Refining a helical minibinder against a Moraxella PIN domain

The target was a PIN domain-containing protein from Moraxella nonliquefaciens. Its site combined a largely hydrophobic helical surface with neighbouring loops rich in polar and charged side chains.

Target sequence: MYLLDTHIVIWLAQEPQKLNERLKALPLNKSIKVYFSTVNLWEVTIKKALGKADFDIDVKLLYQHLIENWYVQLPVLSRHCLLVQNLPLYHKDPFDKLIIAQTMSENFTLITKDTIISQYPNLKLF

Starting binder, with 67 residues in two helices: SAERRRIYEWMAEKFEELFRLWERYQRAFDAGDDAAAEEAEDEFLRLILEIQRRWTEFQEREARRRQ

Backbone model:
Amino acid sequence: MYLLDTHIVIWLAQEPQKLNERLKALPLNKSIKVYFSTVNLWEVTIKKALGKADFDIDVKLLYQHLIENWYVQLPVLSRHCLLVQNLPLYHKDPFDKLIIAQTMSENFTLITKDTIISQYPNLKLF
Amino acid sequence: SAERRRIYEWMAEKFEELFRLWERYQRAFDAGDDAAAEEAEDEFLRLILEIQRRWTEFQEREARRRQ
Repeated sequence: MYLLDTHIVIWLAQEPQKLNERLKALPLNKSIKVYFSTVNLWEVTIKKALGKADFDIDVKLLYQHLIENWYVQLPVLSRHCLLVQNLPLYHKDPFDKLIIAQTMSENFTLITKDTIISQYPNLKLF
Repeated sequence: SAERRRIYEWMAEKFEELFRLWERYQRAFDAGDDAAAEEAEDEFLRLILEIQRRWTEFQEREARRRQ
């Protein structure tokens, strides 16, 4: 099972041609689930509202696109938040840290381009 | 609906609170103040759970509400 980070979610919506074809084929396999987090959607929303976004995405259309392409929404659970508090302070962005905690808590594999993530022990990477 | 508008206004207020917590976390992180960073993080996580709970309750009511 896989979880997308927010940068991958943004590229799926705006520049899917930049993503690995093997990655884009994953949700089509019935034995595989590829998740996106509620946090991905909120990070996009907040950054746009604050003028901090280098992307131009309609969050409603992003959500519809993800669901229509068989991606599954992962909500934030209390166990995810508890795990965040045990992770080292490697990231300046708390959204990124929460995504990592969700990945570890669910024993998923994270799909990301972020190289700082390799510092977290026991994190499975795509 | 009036409930939908109220929930969106509430969410806008909460996203502003999340931003302020995010900035507080980043300032504490940059200052090397781990205790302050952890405190801001804890508040950030509690707010995330509250927003999700309230939004989920709203969506469930909308799904049960038929015309």

Every structure and binding outcome described here was computed, and none was measured. Each round applied one or more swaps to the parent, the best design so far. Swapped residues belong to the binder, and their contact partners to the target.

The first round made Q26L in helix 1, where the glutamine lay against K92. The result was poorer predicted binding, with no reliable placement on the target. Leucine cannot hydrogen bond through its side chain and may have suited this polar loop badly.

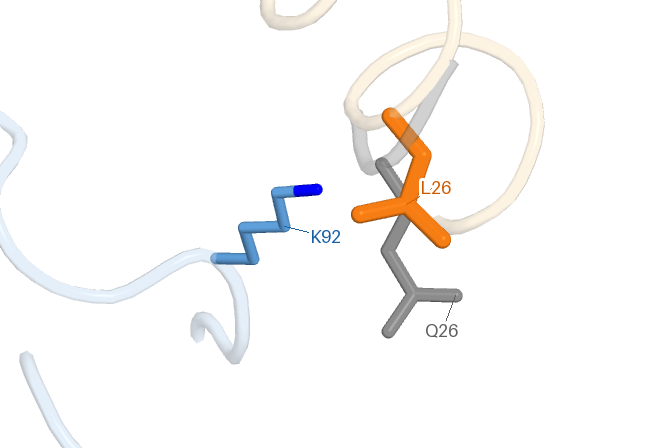
Q26L beside target K92, with the old side chain gray, the new one orange and target residues blue. Only one of the repeated predictions is pictured each time, with dashes for its possible hydrogen bonds; the text follows the consensus of the predictions, so the two can differ.

Round 2 combined F19Y/Q26L/F29V. F19 had touched L50, Q26 had touched K92, and F29 had covered the loop from L89 to K92. The variant was predicted to underperform the parent, and its position was uncertain. Q26L had already fared badly alone, so the other swaps could not be judged.

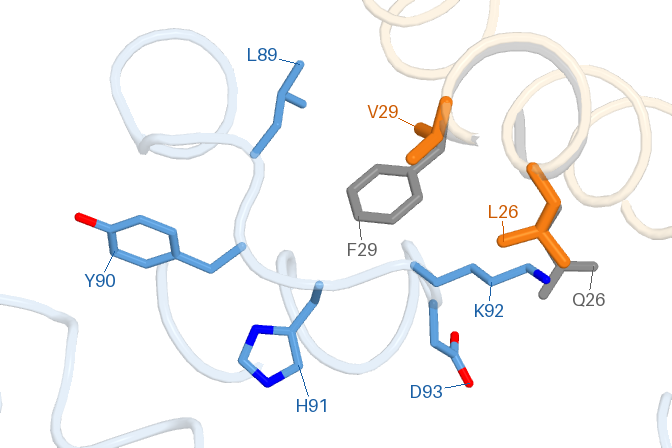
F29V and Q26L, laid onto the parent's pose, near target L89 to D93.

Round 3 tried L45F in helix 2, where leucine nestled against C81, V84 and L98. The swap seemed to hurt predicted binding. No dependable complex emerged, but a rigid ring may have been too bulky for this patch.

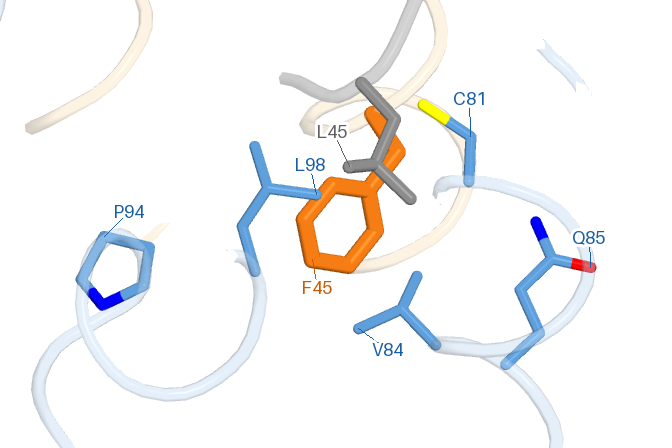
L45F among target C81, V84, Q85, P94 and L98.

Round 4 made F15N/E41L/D42P. F15 had rested on W42, T45 and I46; E41 had touched V84 and formed a salt bridge with K97; D42 had hydrogen bonded to Q85. The model indicated a probably worse binder, without a settled pose. Lost hydrophobic surface, lost charge pairing and a proline within a helix were all plausible causes.

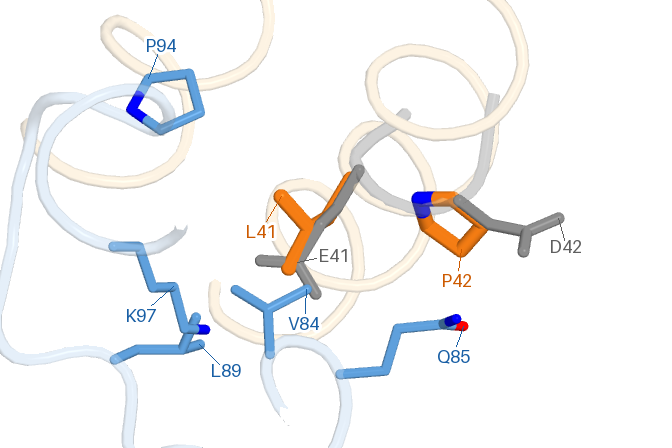
E41L and D42P near target V84, Q85 and K97.

Round 5 made D30F, replacing an aspartate that formed a salt bridge with K92. The hold on the target was expected to weaken. The variant could not be placed with confidence, perhaps because the lysine had lost its countercharge.

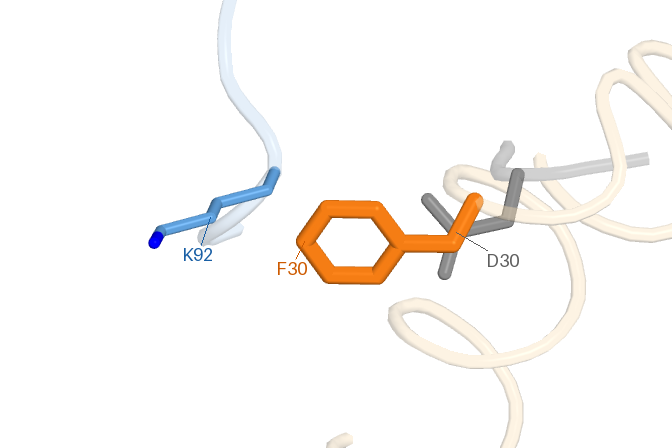
D30F beside target K92.

Round 6 tried W22K in helix 1, where tryptophan leaned on K47 and P94. Predicted affinity rose sharply, and the variant became the parent. The lysine formed a salt bridge with D93 and lay along P94 and F95, while binder F19 gained contact with I46. A slender chain with a positive tip probably suited this spot, where an acid adjoins hydrophobic residues, better than a broad ring.

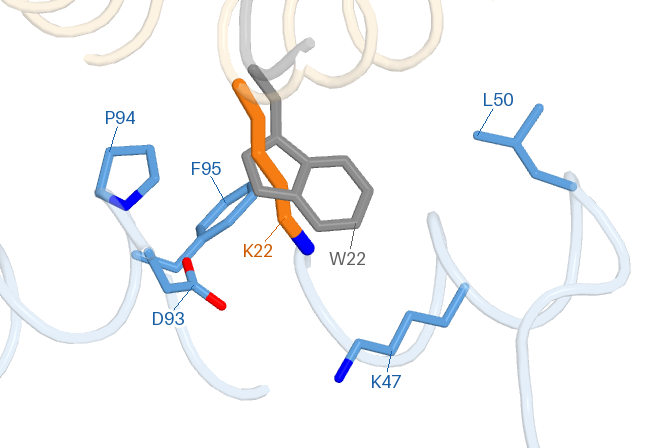
W22K among target K47, L50, D93, P94 and F95.

Round 7 combined F15W/K22R/E41Q, changing the residues facing W42, T45 and I46, the D93 loop, and K97, respectively. The outcome was much poorer predicted binding. Arginine preserved the lysine's contacts, but Q41 offered K97 a hydrogen bond in place of a salt bridge. W15 reached E43 and F95, while binder L18 and F19 lost I46, and F19 also lost L50. The larger ring may have displaced helix 1, though no swap was isolated.

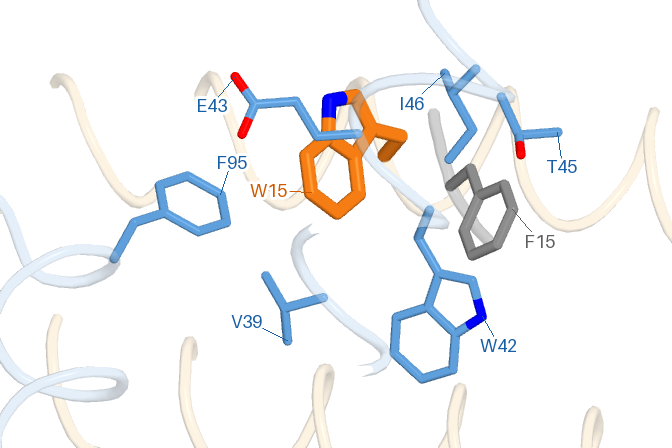
F15W near target W42, E43, T45, I46 and F95.

Round 8 made F29Y/D34E/L45K. F29 had spanned L89 to K92, D34 had touched L89, and L45 had met C81 and V84. In the prediction, this set fell far short of the parent. E34 kept L89, but Y29 lost Y90. K45 left V84 and hydrogen bonded to Q85, which binder D42 no longer did. Putting a charge on a hydrophobic patch was one likely cost.

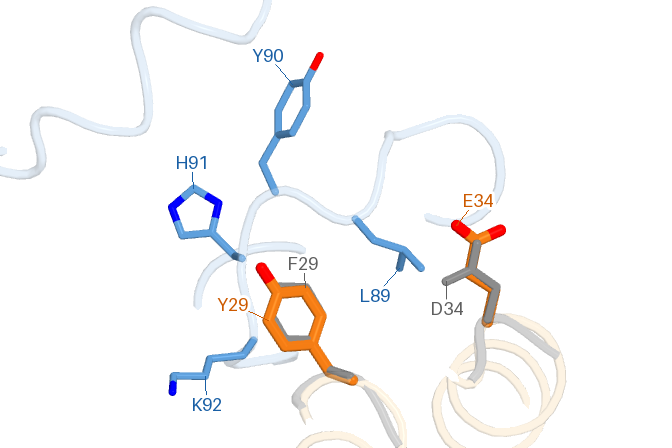
F29Y and D34E along target L89, Y90, H91 and K92.

Round 9 tried F15L/Q26D/E38Y. F15 sat on W42, T45 and I46, Q26 now hydrogen bonded to the K92 backbone, and E38 had no lasting partner. The set seemed to help predicted binding and was carried forward. L15 kept the same partners, D26 touched K92 and bonded to the D93 backbone, and Y38 reached L89. Binder A37 also gained L89, and L18 gained F95. Broader hydrophobic contact may explain the gain, which came even though binder K22 lost its salt bridge.

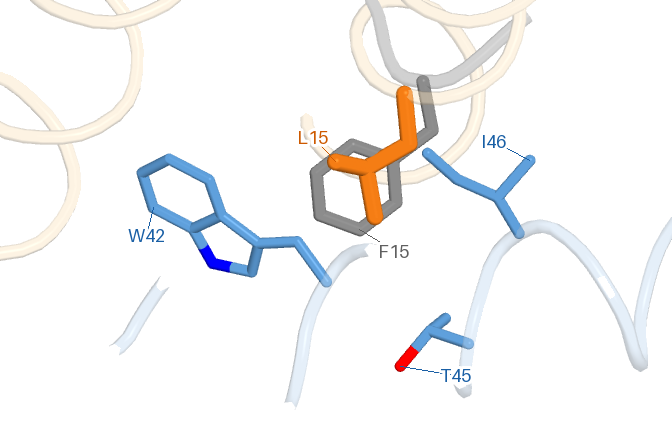
F15L against target W42, T45 and I46.

Round 10 made L15R/D30Y/L49K. L15 had rested on W42, T45 and I46, D30 had paired with K92, and L49 had touched C81. The variant was probably a much worse binder, as modelled. R15 lost W42, Y30 only grazed K92, and binder D26 lost its loop contacts. K49 kept C81 and hydrogen bonded to S78, apparently too little to offset these losses.

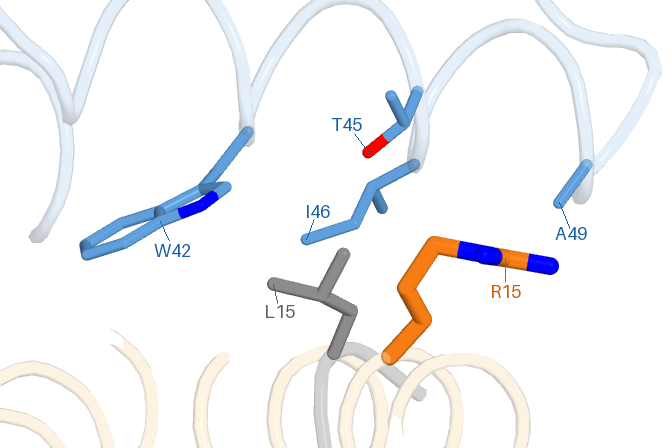
L15R near target W42, T45, I46 and A49.

Round 11 combined K22Y/Y25E/E41R. K22 had lain on P94 and F95, Y25 on L89, K92 and P94, and E41 against V84 and K97. Binding was expected to weaken greatly, and no clear pose was found. Arginine might have repelled K97, while a ring was added at position 22 and another removed at 25.

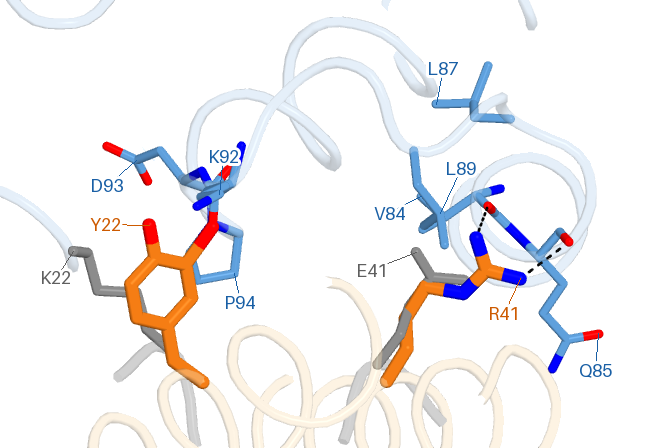
K22Y and E41R near target V84, L89, K92, D93 and P94.

Round 12 made L15E/Y38E/Q52Y. L15 had covered the W42 patch and Y38 had touched L89. Q52 had fitted against W42, P75 and V76, hydrogen bonding to the V76 backbone. Predicted affinity dropped steeply, leaving the binder's position unresolved. Acids facing hydrophobic residues, or a ring replacing the glutamine's amide, could have been responsible.

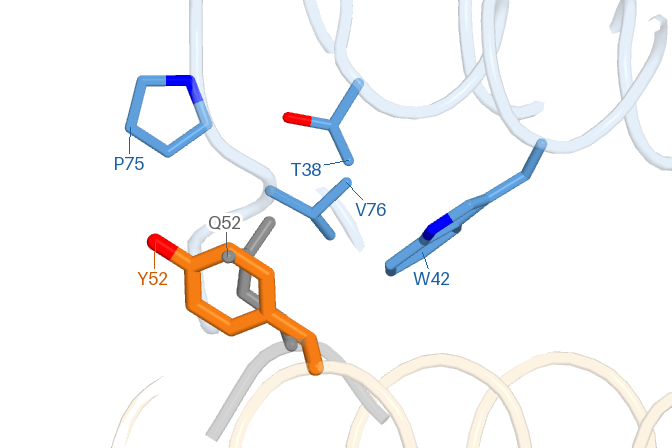
Q52Y near target T38, W42, P75 and V76.

Round 13 tried K22W/F29V/E41Q, at positions facing P94 and F95, the L89 to K92 loop, and K97. The result was far poorer predicted binding and no trustworthy pose. Restoring tryptophan reversed the gainful swap of round 6, although a smaller residue at 29 and an uncharged one at 41 may also have mattered.

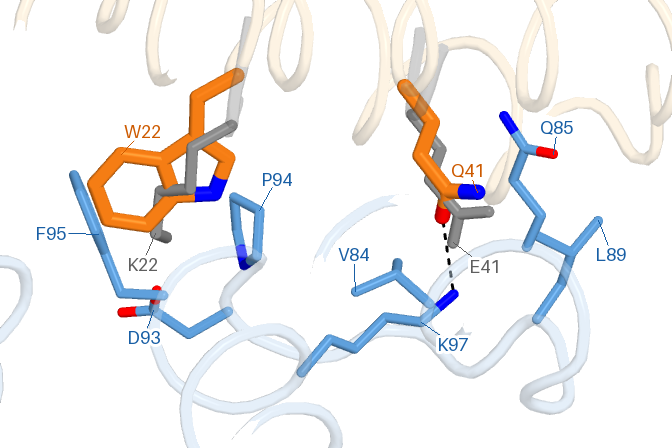
K22W and E41Q near target V84, D93, P94, F95 and K97.

Round 14 made I7F/F19Y/I48A. I7 had no regular target contact, F19 touched I46, L50 and K52, and I48 met W42, V76 and L98. The variant was predicted to outperform the parent and replaced it. F7 stayed off the interface, while Y19 kept I46 and L50 and hydrogen bonded to K52. A48 retained only W42, but binder L18 gained W42, and L49 gained V76 and L77. The new hydrogen bond and closer seating around the small alanine may both have contributed.

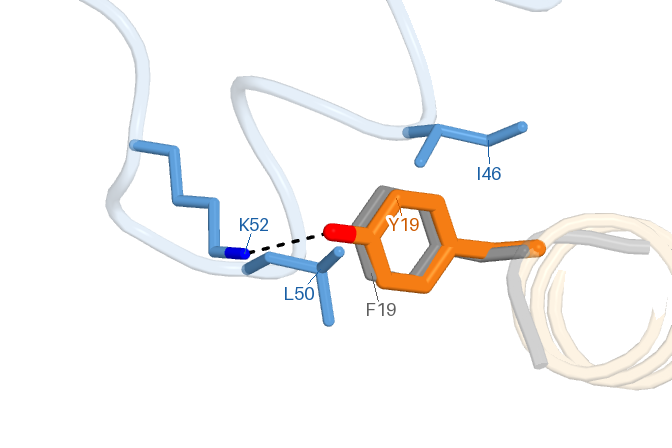
F19Y beside target I46, L50 and K52.

Round 15 combined Y8E/Y25F/R65A. Y8 had touched K60, Y25 had lain on L89, K92 and P94 while bonding to the H91 backbone, and R65 had no steady partner. The set seemed neutral for predicted binding, so the parent stayed. E8 lost K60, A65 remained unengaged, and F25 kept the ring contacts without the hydrogen bond. The lost interactions were perhaps minor, or were offset when binder W55 reached L41.

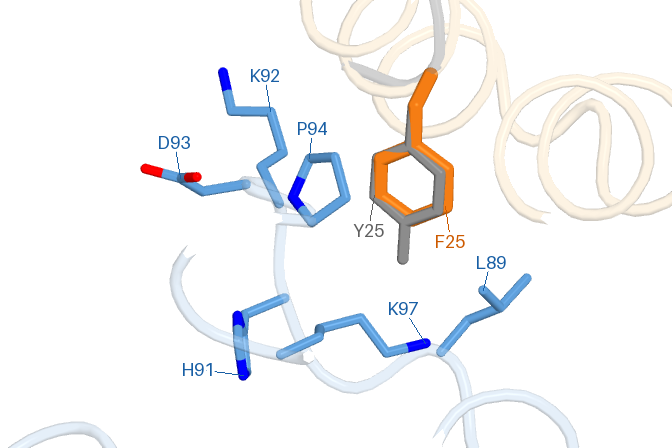
Y25F among target L89, H91, K92 and P94.

Round 16 tried Y38R, where tyrosine rested on L89. The model suggested a probably neutral change, and it was not kept. Arginine retained L89 and hydrogen bonded to the L87 backbone, but brought its positive charge near K97. These effects may have cancelled.

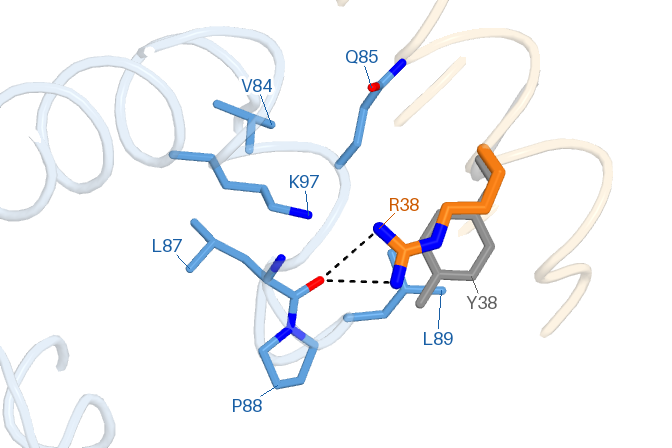
Y38R near target L87, P88, L89 and K97.

Round 17 made Y25F alone, removing the hydroxyl that bonded to the H91 backbone. Binding was expected to remain about the same, and the parent was retained. Phenylalanine still lay on L89, K92 and P94, suggesting that the hydroxyl added little to the ring's contribution.

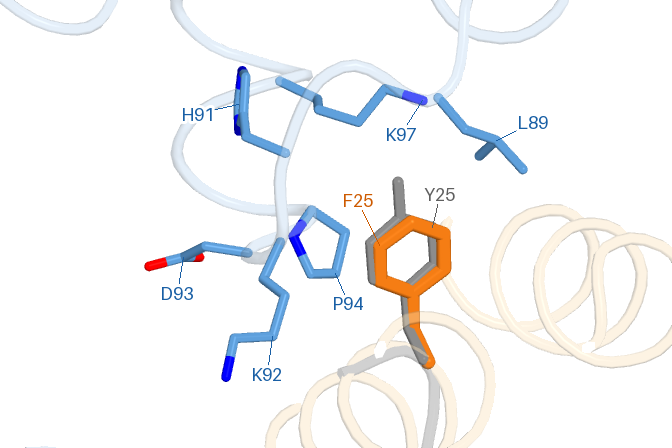
Y25F beside target L89, H91, K92 and P94.

The best design was therefore that of round 14, carrying I7F/F15L/F19Y/W22K/Q26D/E38Y/I48A. It had a confidently modelled interface and was predicted to bind far better than the start.

Final sequence: SAERRRFYEWMAEKLEELYRLKERYDRAFDAGDDAAAYEAEDEFLRLALEIQRRWTEFQEREARRRQ

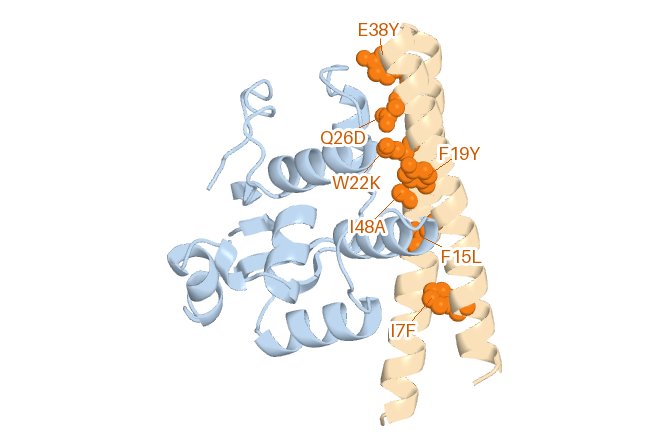
The final complex, with the target pale blue, the binder pale orange and side chains changed from the start as orange spheres.

The predictions favored hydrophobic coverage of two target patches: binder L15, L18 and Y19 over the surface formed by W42, I46 and L50, and binder L45 and L49 along V76, C81 and V84. Alanine sufficed at binder position 48, while Q52 engaged the target's V76 backbone. Along the target's L89 to F95 loop, they favored lysine over tryptophan at binder position 22, the clearest single gain, together with an aromatic ring at 25 and phenylalanine at 29. Binder position 38 accepted tyrosine or arginine. Acidic binder residues were favored near the target's lysines, with D26 and D30 beside K92 and E41 opposite K97.

Single swaps argued against leucine at binder position 26 and phenylalanine at 30 or 45. Less certainly, because the swaps came in groups, the predictions also disfavored polar or oversized residues at 15, lysine at 45 or 49, and loss of the acid at 41.